Client: A lysine stands out in this site, on a target helix just past an aspartate in a loop. The target is a HAD-superfamily hydrolase (subfamily IA, variant 3) from Pseudomonadota, possibly a single domain of it.

Target sequence: MTEAVLFDLDGTLADTSGDLAAATCDALAAVGLPSPEPHTLHAYGSRGGRGMLRAGWSGDLDDALFQRAFTVFLERYALRMYESTVLFDGVGACLEQLARGGRRWGIVTNKRERYTRPLVKHLGFQPEVLVCGDMVPQSKPAPDSLLAAAAALGHAPAECVYVGDDGKDVIAAAAAGMTSVAALYGYSVRLNHPGLKGADAEIGTLRALPSVLKDLAQRKS

Starting minibinder, 88 residues: MSYRERILKTMLEVREELKNRGDADYLKRIAKLLSAEVEALEEEAKTNPDAKRIEVKLLYIKYYVWSGEATIEEIEQQTEKLIRVLRS

Modelled complex:
Amino acid sequence: MTEAVLFDLDGTLADTSGDLAAATCDALAAVGLPSPEPHTLHAYGSRGGRGMLRAGWSGDLDDALFQRAFTVFLERYALRMYESTVLFDGVGACLEQLARGGRRWGIVTNKRERYTRPLVKHLGFQPEVLVCGDMVPQSKPAPDSLLAAAAALGHAPAECVYVGDDGKDVIAAAAAGMTSVAALYGYSVRLNHPGLKGADAEIGTLRALPSVLKDLAQRKS
Amino acid sequence: MSYRERILKTMLEVREELKNRGDADYLKRIAKLLSAEVEALEEEAKTNPDAKRIEVKLLYIKYYVWSGEATIEEIEQQTEKLIRVLRS
């Protein structure tokens, strides 16, 4: 029986790819590297600033230069994270149906708390638990943040479902002993990420999540 | 050769690749090495808790190498942790 649903933020609840890509392009330019067309970076939205910088990085990887670029990324993202970020389709309806079904919900993200809390507030979310990547010893794909969220909600991992769009979400859910649902409308499906194949279920839209949860509960019985 | 001995040899090679950083493709070579070990461990990990623990650590490192989300220092630290597990 699913008692709680945990969600990734980037690529699952919110389309943050535009603001992340713009900050990445600013960071690449700041270290003298060519900026790709911002839209080519959108598929990397679940990899955070380091992953997106890596995807846009031309030439040899220089650790010191990369760290400087990442510092710029963080500064630029702080200034612009509200400019193009919007909810994915069906978020409101999905959360309302979870509440009617008596299910608790929360957000578990690798995004740093400094950016996550104001963004969650700006988007109008009121999750019962919020676990950010810098609140735990090891972020996803380690299970730490999912286990912390389940404990904070007072539920066993087996009573929780984790919804995310990236292979690290599926790996983390498996490591935590949670059921995983892959959000195929998100970012990492475009990269043909092999980790997504391991999910227990898939959704093409958040509107499908309530029926998928019902199907998953029947398989457990 | 046990899966622990085989994986230890692979992780020592990963350590050398991270140390040398000899060309633009060293992370791709590391990802291939880790993928092969994950695949080889898959059946044992279904029933053996030790193998499952090692598989999760391999997947953790593989994801970070593939995705670019971690610093090289973080990947090195996780590599050393797994080497210690394999030697214990």

Consultant: All structures and binding effects here are inferred by computation, not observed. That lysine is the target's Lys168, and the aspartate is Asp166. The binder faces them mainly with its third helix and the following loop.

Client: What does Tyr60Phe/Trp66Leu in the binder do?

Consultant: It is predicted to be strongly advantageous and becomes the current lead. Both edits lie in helix 3. Phe60 rests on the target's Pro141 and Ala142 as tyrosine did, and these nonpolar side chains have no need of a hydroxyl. Trp66 lay against the target's Arg47 and His193, whereas Leu66 only grazes Arg47. The binder's Tyr63 gains contact with Gly167 and Ile171, while its Tyr64 loses a hydrogen bond to the Lys140 backbone. Less bulk may let the helix settle better, but neither edit can be credited alone.

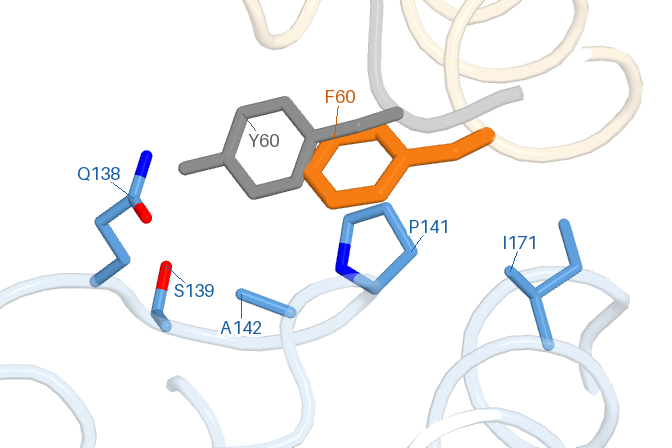
Tyr60Phe near the target's Pro141 and Ala142, with the old side chain gray, the new one orange and target residues blue. Here and below, any dashes link polar atoms that lie close in one sampled model; a bond that most other predictions lack is treated as absent in the text.

Client: And Glu69Gln, in the loop after helix 3?

Consultant: The prediction is that it is severely damaging. Glu69 lies against the target's Arg47 and forms a salt bridge with Lys168, despite the like charge of Asp166 nearby. Glutamine keeps the shape without the charge, and no reliable binding pose emerges, which suggests the charge matters.

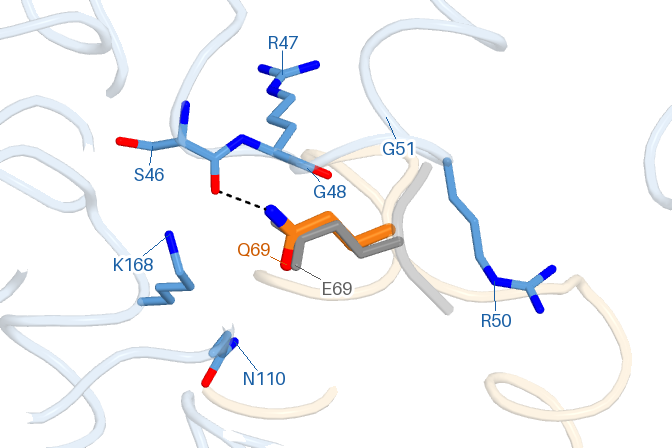
Glu69Gln with the target's Arg47, Arg50 and Lys168.

Client: What about Glu69Gln/Gln78Asp?

Consultant: This too is predicted to be highly damaging. Gln78, in binder helix 4, only brushes the target's Gln138, and the mutant cannot be placed with confidence. Glu69Gln does that by itself, so the aspartate's own effect is unknown.

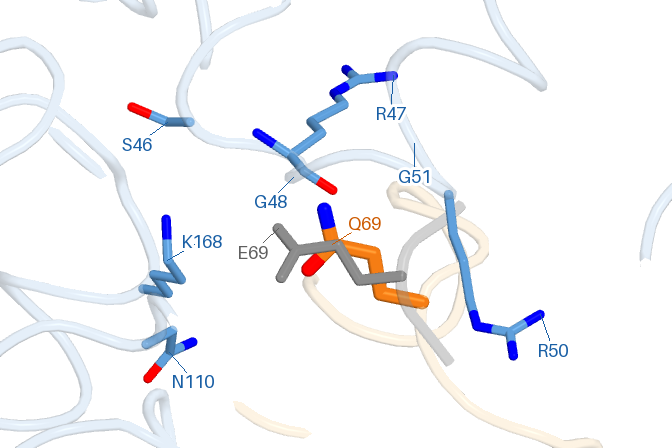
Glu69Gln from the double mutant, near the target's Arg47 and Lys168.

Client: How does Tyr64Ser fare?

Consultant: It is predicted to be very damaging. The Tyr64 ring in helix 3 covers the target's Pro141, a favorable kind of pairing, while serine makes no lasting contact. The binder's Glu69 gains some packing against Lys168, but that apparently cannot replace the lost cover.

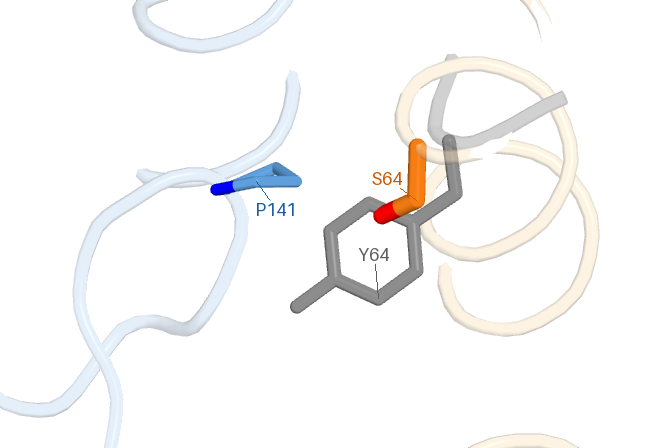
Tyr64Ser beside the target's Pro141.

Client: And Gln78Met?

Consultant: A heavily damaging effect is predicted. Nonpolar methionine replaces a polar side chain that scarcely reaches the target's Gln138, yet the binding pose becomes uncertain. So faint a contact doesn't explain the result.

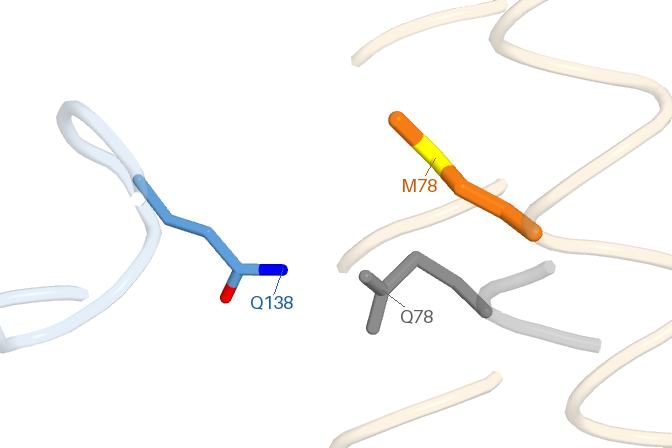
Gln78Met beside the target's Gln138.

Client: What happens with Tyr63Asp/Tyr64Arg?

Consultant: The pair is predicted to be severely damaging. Tyr63, in helix 3, nestles among the target's Pro141, Asp166, Gly167, Lys168, Ile171 and His193, hydrogen bonding to Asp166 and Lys168. Asp63 retains only the Pro141 contact and brings a negative charge near Asp166. Arg64 still lies on Pro141 and adds a hydrogen bond to the Lys140 backbone. Position 63 looks the likelier cause, though the edits aren't separated.

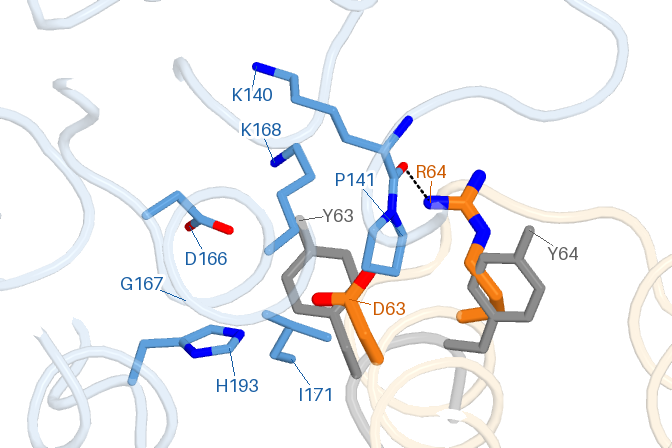
Tyr63Asp/Tyr64Arg among the target's Lys140, Pro141, Asp166 and Lys168.

Client: What about Glu69Arg?

Consultant: It is predicted to be strongly damaging, and yields no dependable pose. A positive side chain might seem to suit the target's Asp166, but it gives up the Lys168 salt bridge and would probably be repelled by both Lys168 and Arg47.

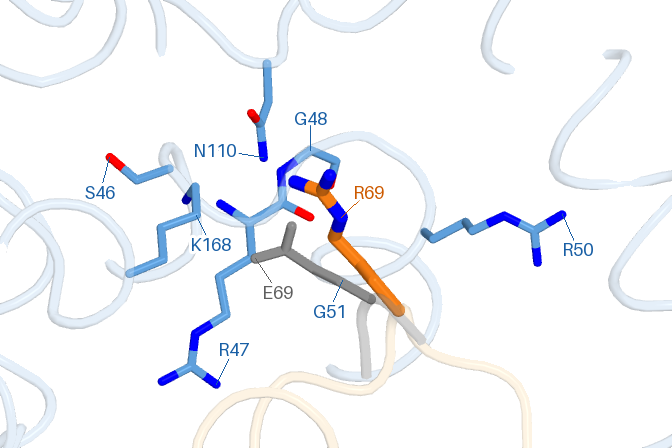
Glu69Arg, laid onto the earlier design's pose, near the target's Arg47 and Lys168.

Client: And Glu69Lys?

Consultant: Again the predicted effect is very damaging. Lysine is slimmer than arginine but reverses the charge just the same, and this mutant also has no clear placement. The target's basic residues seem to count for more here than its Asp166.

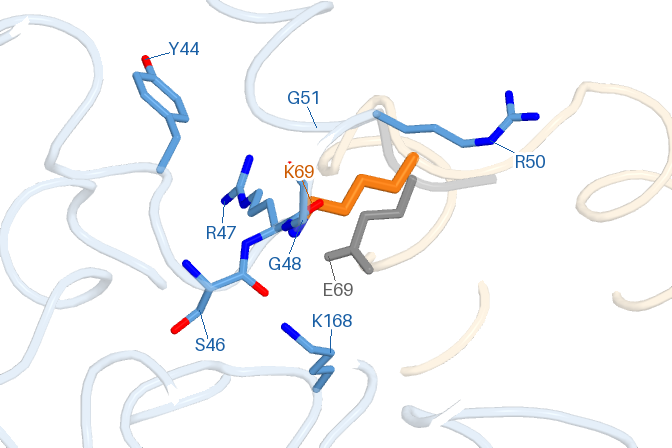
Glu69Lys, laid onto the earlier design's pose, near the target's Arg47 and Lys168.

Client: What does Lys62Tyr do?

Consultant: It is predicted to be advantageous, and this mutant, which keeps Phe60 and Leu66, becomes the current lead. Lys62 in helix 3 hardly reaches the target's Pro194, whereas tyrosine lies against it, plausibly because a flat ring suits proline's nonpolar surface. The binder's Leu59 also gains contact with Pro194 and Gly195, and Glu42 in helix 2 forms a salt bridge with the target's Lys197.

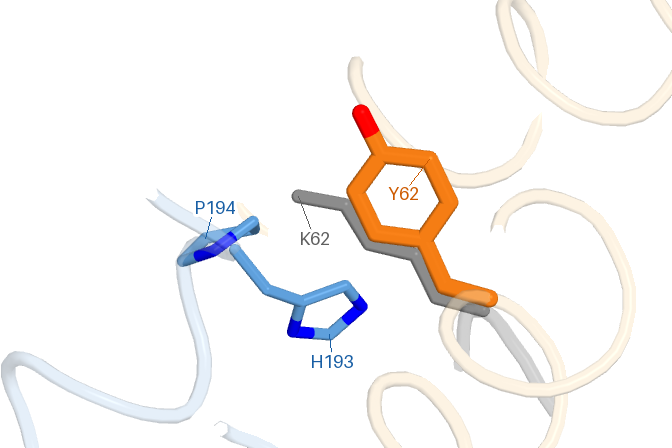
Lys62Tyr beside the target's His193 and Pro194.

Client: How about Tyr62Trp/Glu69Phe?

Consultant: Against the current lead, it is predicted to be highly damaging. Trp62 still meets the target's Pro194, and the binder's Leu66 now does too. Phe69, however, cannot form the Lys168 salt bridge and only skims Arg47, Lys140 and Pro141. Also gone are the binder's Glu42 bridge to Lys197, its Tyr63 hydrogen bond to Lys168 and its Ser67 contact with Arg47. Losing the glutamate may be enough to explain this, so tryptophan's own effect stays open.

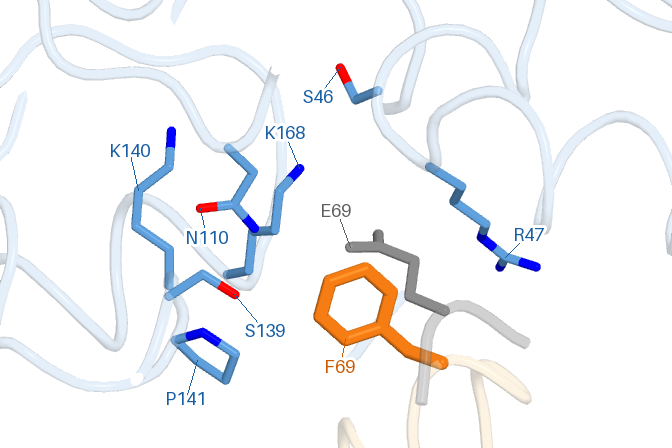
Glu69Phe near the target's Arg47, Lys140, Pro141 and Lys168.

Client: And Glu69Gln on the lead that carries Tyr62?

Consultant: It is predicted to be damaging, though by a smaller margin than before. A pose survives, perhaps held by the added contacts around the target's Pro194. Gln69 makes only glancing contact with Arg50, Asn110, Lys140 and Lys168, and the salt bridge goes. The binder's Tyr63 also loses its hydrogen bond to Lys168, so the glutamate may help hold that lysine in place.

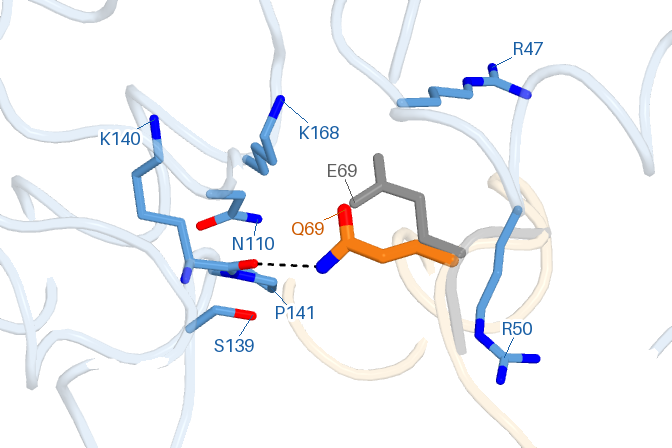
Glu69Gln near the target's Arg50, Asn110, Lys140 and Lys168.

Client: What about Tyr64Leu/Leu66Trp?

Consultant: That combination is predicted to be damaging. Leu64 keeps contact with the target's Pro141. Leu66 rests on His193 in the current lead, and Trp66 spreads further, onto Arg47 and Leu191. The binder's Ser67 gains a backbone hydrogen bond to Arg47, but its Glu42 loses the bridge to Lys197. Extra contact need not mean a better fit, and either the lost ring at 64 or the bulk at 66 could be responsible.

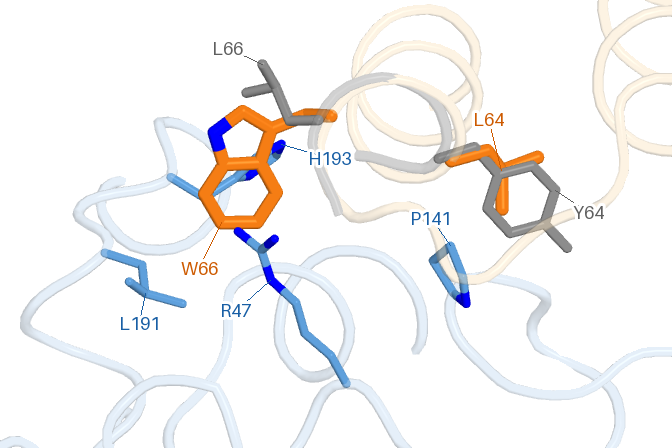
Tyr64Leu/Leu66Trp with the target's Arg47, Pro141, Leu191 and His193.

Client: And Tyr63Leu/Glu69Gly?

Consultant: The predicted result is severely damaging, with no trustworthy pose. Leucine cannot make tyrosine's hydrogen bonds to the target's Asp166 and Lys168, and glycine removes the salt bridge while probably loosening the loop. The harm can't be divided between them.

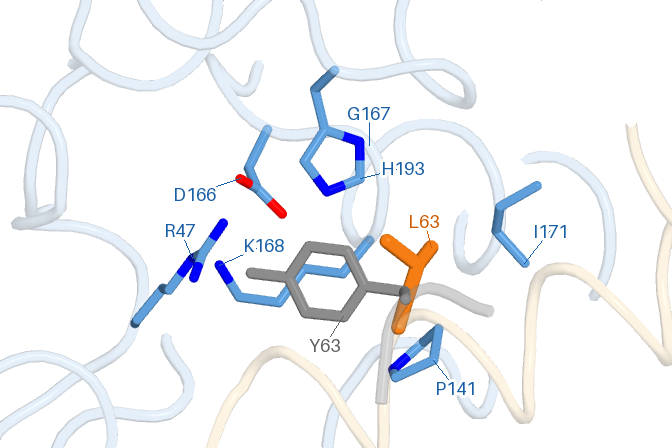
Tyr63Leu among the target's Pro141, Asp166, Lys168 and His193.

Client: What does Tyr63Asn do?

Consultant: Even alone, it is predicted to be strongly damaging, and the pose is left unresolved. Asparagine can hydrogen bond, but is probably too short to reach the target's Asp166 and Lys168 while filling the space by Pro141 and His193. Tyrosine supplies a broad ring and a polar tip together.

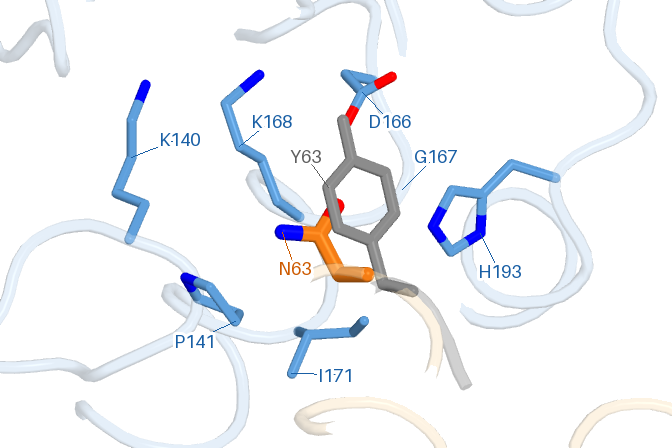
Tyr63Asn among the target's Pro141, Asp166, Lys168 and His193.

Client: How does Phe60Tyr/Glu69Ala fare?

Consultant: It is predicted to be very damaging, and no convincing pose is found. Tyr60 returns a hydroxyl to the ring facing the target's Pro141 and Ala142, and Ala69 cannot pair with Lys168. The starting design has a pose with Tyr60, so alanine is the likelier cause, though it isn't isolated.

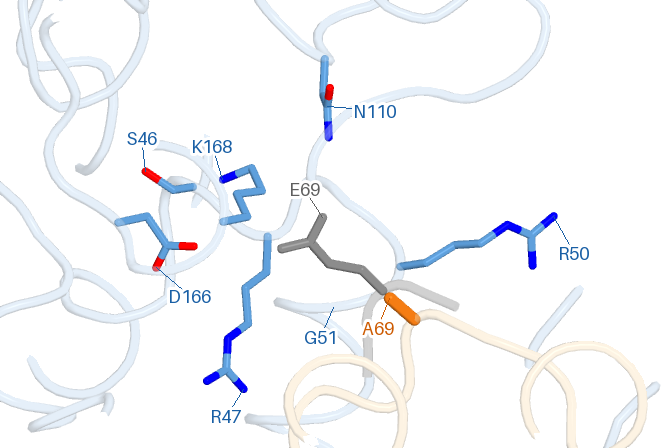
Glu69Ala near the target's Arg47, Asp166 and Lys168.

Client: Which design is best overall?

Consultant: The one carrying Tyr60Phe/Lys62Tyr/Trp66Leu. It is predicted to be strongly advantageous over the start, and its interface is modelled with confidence.

Final sequence: MSYRERILKTMLEVREELKNRGDADYLKRIAKLLSAEVEALEEEAKTNPDAKRIEVKLLFIYYYVLSGEATIEEIEQQTEKLIRVLRS

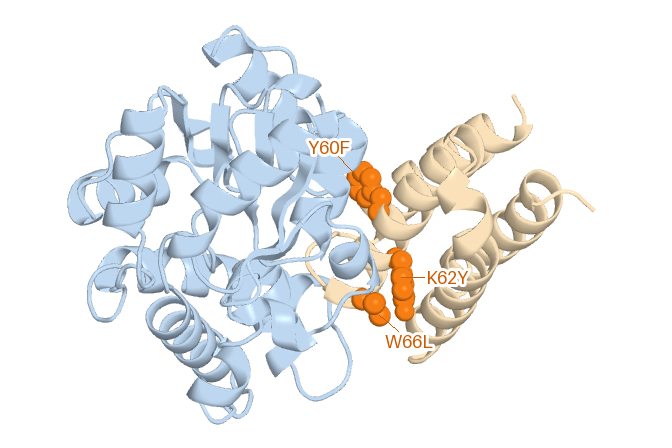
The whole final complex, with the target pale blue, the binder pale orange and side chains that differ from the start as orange spheres.

Client: So what does this target want from a binder?

Consultant: The predictions favor a core of binder Tyr63, bonded to the target's Asp166 and Lys168, and binder Glu69, pairing its negative charge with that same lysine beside Arg47. Around these they favor rings against the target's prolines: Phe60 and Tyr64 on Pro141, and Tyr62 on Pro194. Leucine appears preferable to tryptophan at 66, although that rests on paired edits, as does the preference for phenylalanine at 60.

In support, the binder's Val56 meets Ala175, Leu59 meets Ile171, Pro194 and Gly195, and Ser67 meets Arg47, while Glu42 pairs with Lys197 and Lys81 hydrogen bonds to Gln138. None of those positions is probed by an edit.

The predictions disfavor a neutral or positive side chain at 69, a short one at 63 or 64, and methionine at 78.